Engineer: The target is a Rieske 2Fe-2S domain-containing protein from Cyanophyceae, with this sequence: MALAEDGKQIEANALLATAKPGIPILVKGLPDRSVDYLIIQDGPQIAEYAISPICTHLGCTVEWDLEKNHFICPCHGSQYDSQGRVVRGPAKRSLPLITVVVKQNPIRLVDRKPAVDPR

The starting design is a 67-residue minibinder: QSREERIRANAERMLREMDEFVRKNPGASKEEKQNKLLEVAAVLEKSFKDEKEYHETYHIVWKRFMQ

Predicted structure:
């Protein structure tokens, strides 16, 4: 199940009541206890994918920058857009995607790439 | 040429380009230096045997110049 950073299960309606579109949310819920960025789209609605925060250059964890609307790696400055596409090196590949199942309550992360890459 | 020797040679070439850039642009911002480093690395693209060599060489120059 998808979990907030405080460990509480994420219910879609409750999340959407307070979420701001375009601001990624760190969530847990994969067996390895990793975190991923949950994406809130216009509507608002929860995207059916999350974005792995692991920089494709050398593995540092990217952070969302509110002013640039990019994920920025603190180690060497790689940048990725709001969909995790690489937009500035040294990284050369986009951030991996994780599947989000939104039609269930609570919402769920699945360690699987989306069937169709939305990017 | 061994992998280690290529990395050292490419890093030295990149450091020389970065030193020249900073000498000519003493007020350059961190972002401007990052842009230059990306440009220098791109010019040397064919000198890297693979992506791993590129990443390691970039890291060496970054540590000496951007920290």
């Amino acid at each position: 199940m998808a979990l907030a950073e405080d460990g509480k299960q994420i219910e879609a309606n409750a999340l959407l009541a307070t979420a701001k579109p375009g601001i990624p949310i760190l969530v847990k819920g994969l067996p390895d206890r990793s975190v991923d960025y949950l994406i809130i789209q216009d509507g608002p609605q929860i995207a059916e994918y999350a974005i792995s925060p692991i920089c494709t250059h050398l593995g540092c964890t990217v952070e969302w920058d509110l002013e640039k609307n990019h994920f920025i790696c603190p180690c060497h400055g790689s940048q990725y857009d709001s969909q995790g596409r690489v937009v500035r090196g040294p990284a050369k590949r986009s951030l991996p995607l994780i599947t989000v199942v939104v039609k269930q309550n609570p919402i769920r992360l699945v360690d699987r790439k989306p069937a169709v890459d939305p990017r | 040429q061994s992998r280690e020797e290529r990395i050292r040679a490419n890093a030295e070439r990149m450091l020389r380009e970065m030193d020249e850039f900073v000498r000519k642009n003493p007020g350059a911002s961190k972002e401007e230096k990052q842009n230059k480093l990306l440009e220098v690395a791109a010019v040397l693209e064919k000198s890297f045997k693979d992506e791993k060599e590129y990443h390691e060489t970039y890291h060496i120059v970054w540590k000496r110049f951007m920290q």

Where do they meet?

Analyst: The binder's second and third helices lie against target loops carrying His57 and Leu58, Cys75 and His76, and the stretch from Arg88 to Arg93. The structures and binding changes are all computed predictions, with nothing measured in a lab. Each mutant of the binder is compared with the parent sequence, the best design up to that point.

Engineer: Leu15, in helix 1, has no steady target contact. His59, in helix 3, rests against target Leu58 and hydrogen-bonds to His76. Suppose Leu15Arg and His59Asp were present. Would this become a poorer binder?

Analyst: No, a better one is predicted, and both mutations enter the parent sequence. Arg15 makes no steady contact either, Asp59 keeps both partners, and binder His55 loses a hydrogen bond to target His57. A carboxylate may suit His76 better, but the two mutations can't be credited separately.

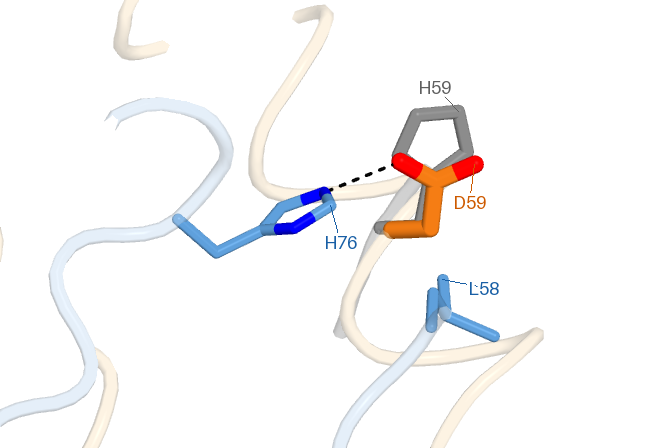
His59Asp beside Leu58 and His76, with the old side chain gray, the new one orange and target residues blue. Throughout, dashed lines are the polar contacts of just the one model drawn; the text goes by what most predictions agree on, which may be fewer bonds.

Engineer: Gln34, in helix 2, hydrogen-bonds to target Arg88, while Asp59 meets Leu58 and His76. Is the mutant with Gln34Ser and Asp59Glu better, worse or the same?

Analyst: About the same in the prediction, so the parent sequence stays. Ser34 still bonds to Arg88, and Glu59 keeps both contacts, suggesting room for a longer acid.

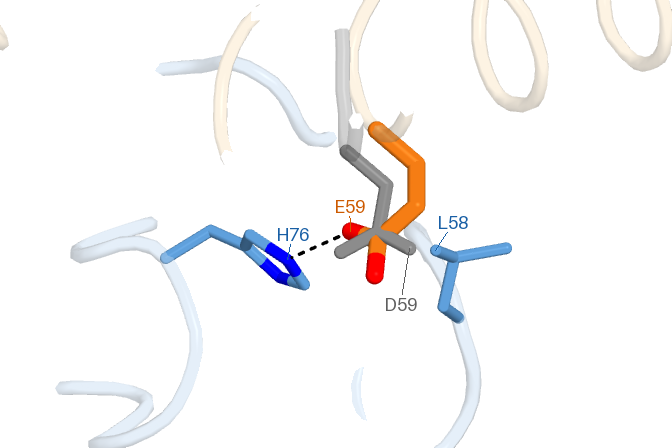
Asp59Glu with target Leu58 and His76.

Engineer: Asn35 also hydrogen-bonds to target Arg88. Is the effect of Asn35Thr on affinity positive, negative or null?

Analyst: Essentially null, as computed, and it isn't kept. Thr35 retains the bond, probably because its hydroxyl can accept from arginine much as the amide does.

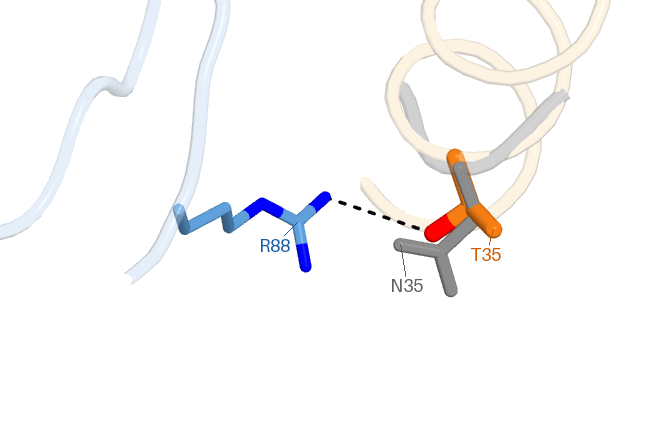
Asn35Thr with target Arg88.

Engineer: Back to Gln34 and its bond to target Arg88. Does Gln34Arg do anything to binding?

Analyst: Yes, it weakens predicted binding and is dropped. Arg34 loses the bond and only grazes target His76 and Gly77. Its positive charge is probably unwelcome near Arg88.

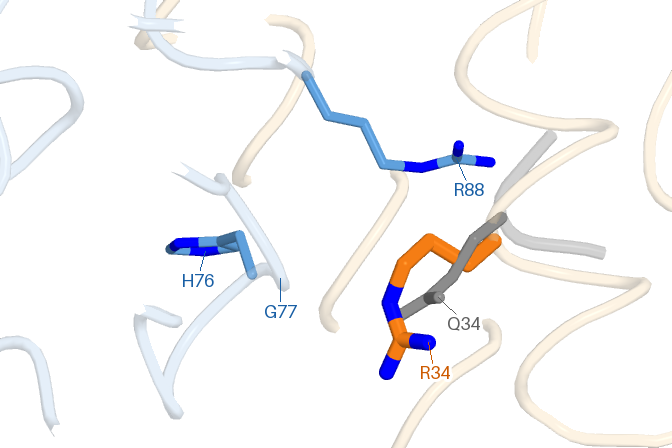
Gln34Arg with target His76, Gly77 and Arg88.

Engineer: Glu31, in helix 2, only brushes target Arg88 in the parent sequence. Does Glu31Asp make a better or a worse binder?

Analyst: Neither; modelled binding stays comparable, and Glu31 remains. Asp31 forms a salt bridge with Arg88, but such pairs may gain little when water competes for both charges.

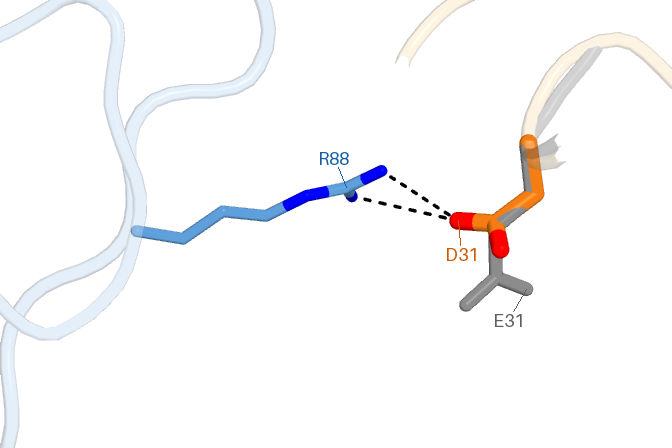
Glu31Asp with target Arg88.

Engineer: His55, in helix 3, lies against target His57 and Leu58. True or false: His55Trp would cost some binding.

Analyst: True, the predicted loss is large, and the mutation is rejected. The binder can't be placed reliably, so there are no new contacts to read. The indole may be too bulky for this spot.

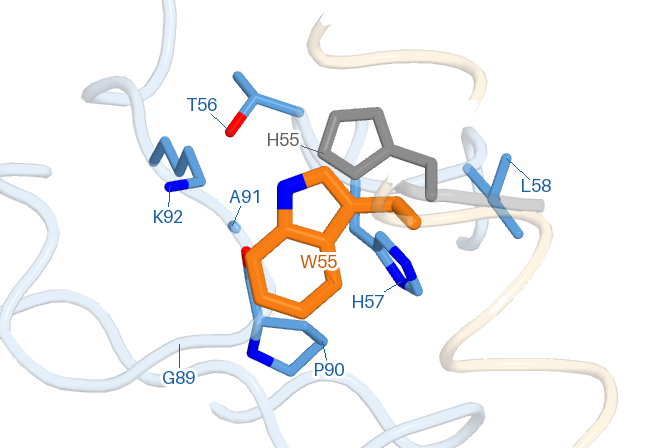
His55Trp overlaid on the parent's pose, near target His57, Leu58 and Pro90.

Engineer: Suppose Gln34Met replaced the glutamine that bonds to target Arg88. Would the binder be poorer?

Analyst: No, it's expected to be about as good, and the parent sequence stands. Met34 just skims target His76, Gly77 and Arg88. The hydrogen bond seems dispensable, which points to charge or size as arginine's problem here.

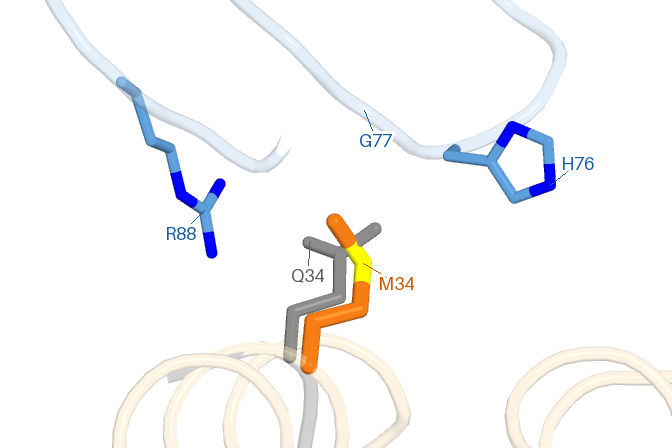
Gln34Met with target His76, Gly77 and Arg88.

Engineer: Asp59 touches target Leu58 and bonds to His76. Is Asp59Tyr better, worse or the same?

Analyst: Much worse by prediction, with no dependable bound arrangement, so Asp59 stays. Tyrosine removes the charge and adds a large ring, and either could disturb the fit at His76.

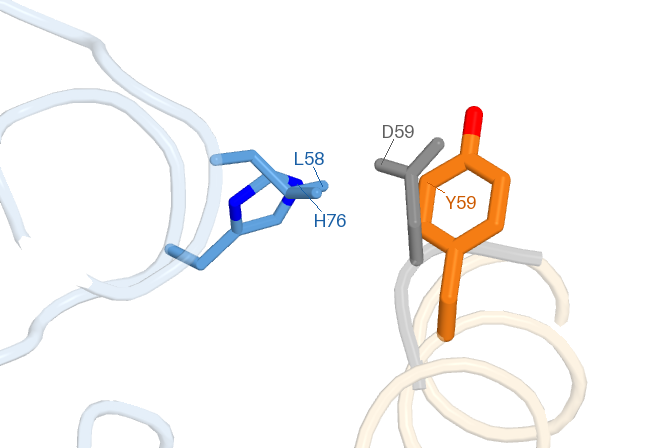
Asp59Tyr with target Leu58 and His76.

Engineer: Glu51, in helix 3, leans on target Lys92 and forms a salt bridge with Arg93. Is Glu51Asp positive, negative or null for affinity?

Analyst: Close to null in the model, and it isn't adopted. Asp51 pairs with Lys92 instead, so one salt bridge apparently substitutes for the other.

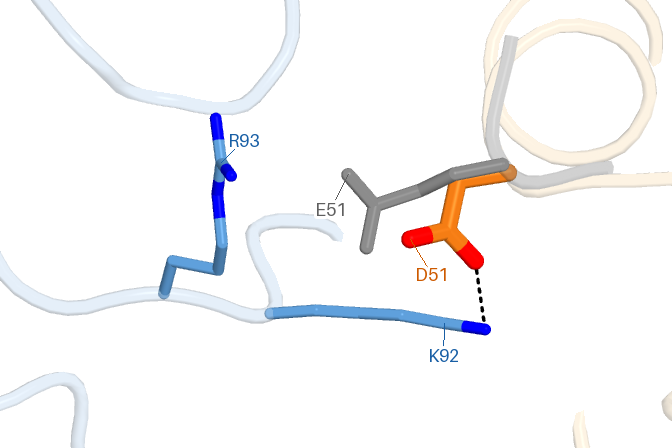
Glu51Asp with target Lys92 and Arg93.

Engineer: Glu45, in helix 2, has a salt bridge to target Lys92, and Tyr58, in helix 3, sits on Pro90. Do Glu45Arg and Tyr58Trp together do anything?

Analyst: Yes, they sharply weaken predicted binding, leaving the placement uncertain, and both are discarded. Arg45 could repel Lys92, or Trp58 could crowd Pro90; this mutant can't tell us which.

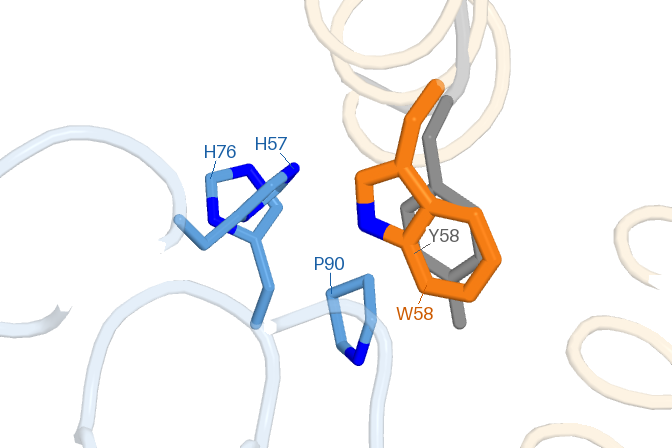
Tyr58Trp overlaid on the parent's pose, with target His57, His76 and Pro90.

Engineer: Leu38, in helix 2, covers target Arg88, Gly89 and Pro90. Tyr54, in helix 3, contacts Pro90 and Lys92 and hydrogen-bonds to the Pro90 backbone. Do Leu38Gln and Tyr54Pro make a better or a worse binder?

Analyst: A far worse one is predicted, with no trustworthy pose, and neither is kept. Glutamine puts a polar group on a nonpolar patch, while proline removes the ring and may kink the helix. Either could be responsible.

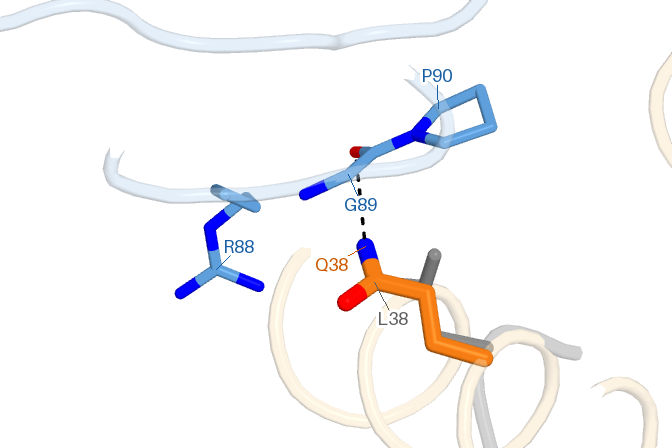
Leu38Gln with target Arg88, Gly89 and Pro90.

Engineer: Take Leu38 on that same patch, and Glu45 paired with target Lys92. True or false: Leu38Ile with Glu45Asp would cost binding.

Analyst: True, computed binding falls, so the parent sequence holds. Ile38 reaches only Gly89. Asp45 keeps the salt bridge, though binder Glu51 no longer rests on Lys92. Isoleucine's branching nearer the backbone may reduce coverage, but Asp45 could contribute too.

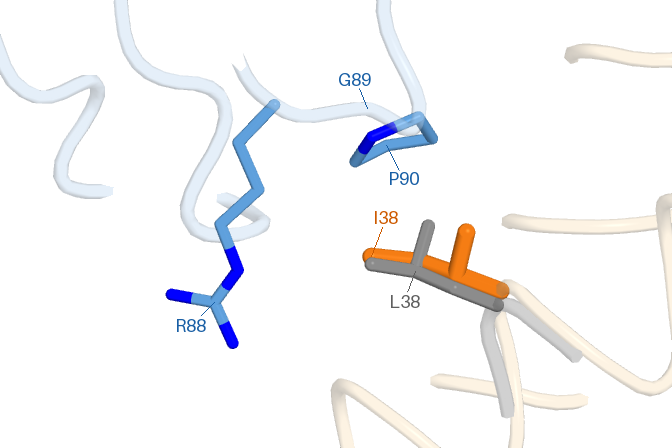
Leu38Ile with target Arg88, Gly89 and Pro90.

Engineer: Trp62, in helix 3, lies on target Cys75 and His76 and hydrogen-bonds to the Cys75 backbone. Suppose Trp62Ser came with Leu38Phe, at the Arg88 to Pro90 patch. Would the binder be poorer?

Analyst: Yes, far poorer in the prediction, without a credible complex, and both are dropped. Serine can't match the indole's broad surface, and phenylalanine may overfill leucine's space. Their shares are unknown.

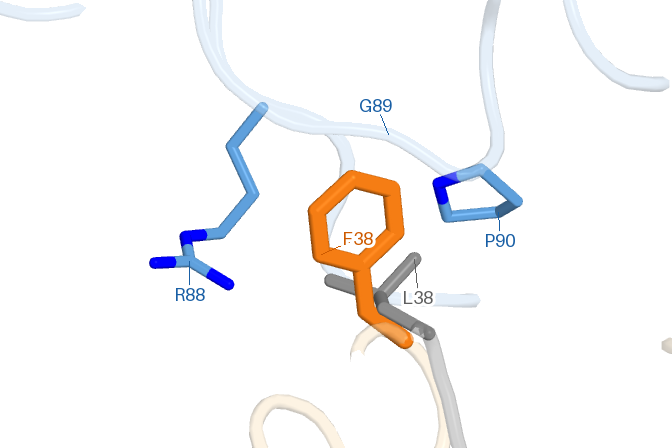
Leu38Phe with target Arg88, Gly89 and Pro90.

Engineer: Gln34 bonds to target Arg88, and Tyr54 meets Pro90 and Lys92. Is Gln34Trp with Tyr54Met better, worse or the same?

Analyst: Much worse, as modelled, and neither goes forward. No reliable pose emerges. Added bulk at 34, loss of the ring at 54, or both could explain it.

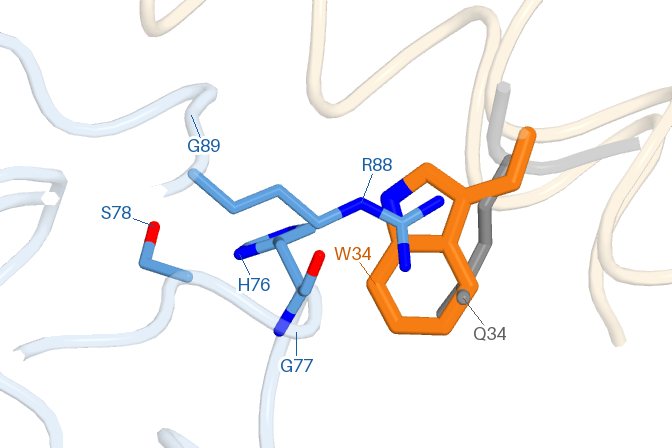
Gln34Trp near target His76, Gly77 and Arg88.

Engineer: Asp59 still contacts target Leu58 and His76. Is the effect of Asp59Ser positive, negative or null?

Analyst: Negative for predicted affinity, so aspartate remains. Ser59 bonds to His76 but loses Leu58. A hydrogen bond alone seems insufficient; reach and negative charge may both matter.

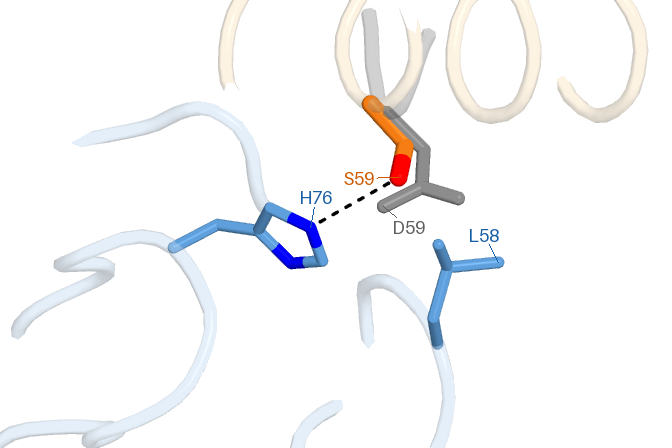
Asp59Ser with target Leu58 and His76.

Engineer: His55 rests against target His57 and Leu58. Does His55Asp do anything to binding?

Analyst: Yes, it greatly strengthens predicted binding and joins the parent sequence. Asp55 keeps both contacts and adds a backbone hydrogen bond with His57. Binder Tyr58 now reaches target His76, while Tyr54 loses its bond to Pro90. A smaller side chain may let the helix settle closer, consistent with tryptophan's poor showing, and the charge may suit His57.

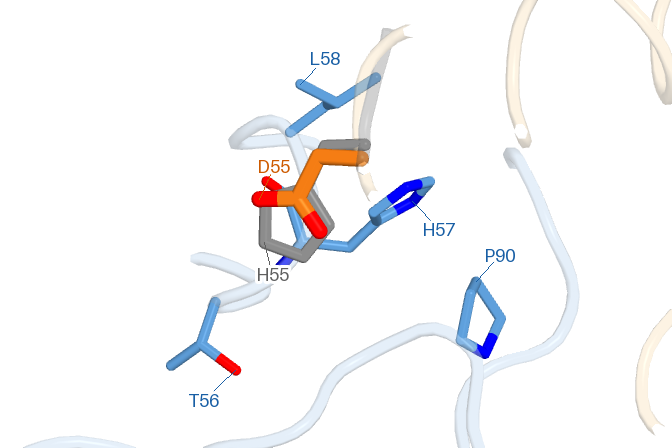
His55Asp with target Thr56, His57, Leu58 and Pro90.

Engineer: In this parent sequence, Gln34 has only glancing contact with target Arg88. Does Gln34Trp alone make a better or a worse binder?

Analyst: A much worse one is expected, with no convincing placement, so it's rejected. Tryptophan suffices for the loss in this background, probably through crowding. Even a lightly engaged position can have little spare room.

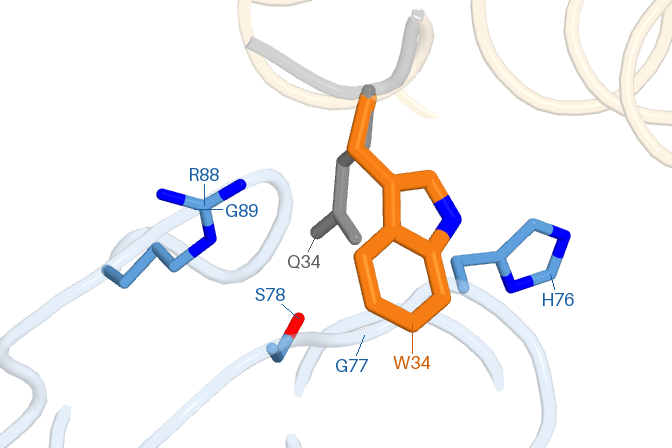
Gln34Trp overlaid on the parent's pose, near target His76, Gly77 and Arg88.

Engineer: Tyr54 now simply sits against target Pro90 and Lys92. True or false: Tyr54Phe would cost binding.

Analyst: True, predicted binding drops, and tyrosine stays. Phe54 touches the same residues, so the contacts don't explain why the hydroxyl matters.

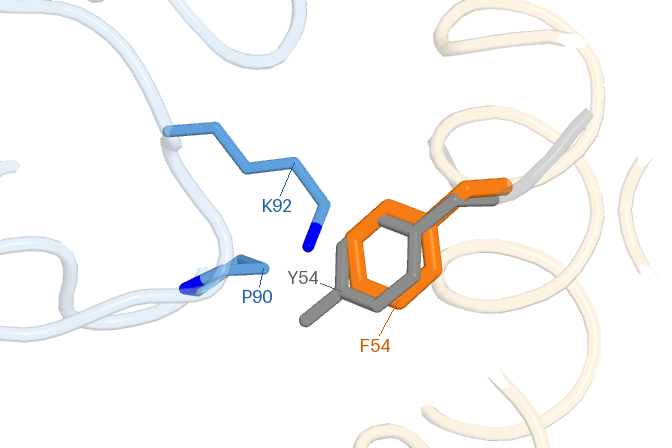
Tyr54Phe with target Pro90 and Lys92.

Engineer: Which design is best overall?

Analyst: The one carrying Leu15Arg, His55Asp and His59Asp. It's predicted to bind far better than the start, with a confidently modelled interface. Its sequence is: QSREERIRANAERMRREMDEFVRKNPGASKEEKQNKLLEVAAVLEKSFKDEKEYDETYDIVWKRFMQ

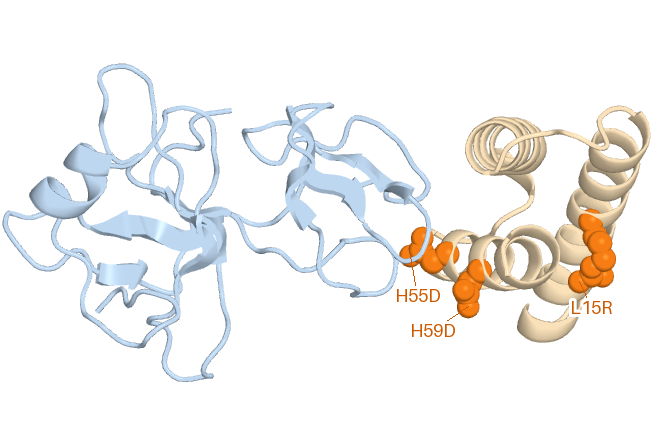
The final complex, with the target pale blue, the binder pale orange and the side chains that differ from the start as orange spheres.

Engineer: So what does this target want from a binder?

Analyst: The predictions favor acids on helix 3 facing the target's histidines: Asp55 at His57, the clearest single gain, and aspartate or perhaps glutamate at 59, against His76 and Leu58. Binder Leu38, Tyr54 and Tyr58 surround target Pro90, and Trp62 covers Cys75 and His76. They are best retained, though only Tyr54 is changed in isolation.

The target's basic residues allow more choice: asparagine or threonine at binder position 35 for Arg88, and either acid at 51 for Lys92 or Arg93. The predictions argue against large aromatics at 34, 55 and 59, arginine at 34, serine at 59 and phenylalanine at 54.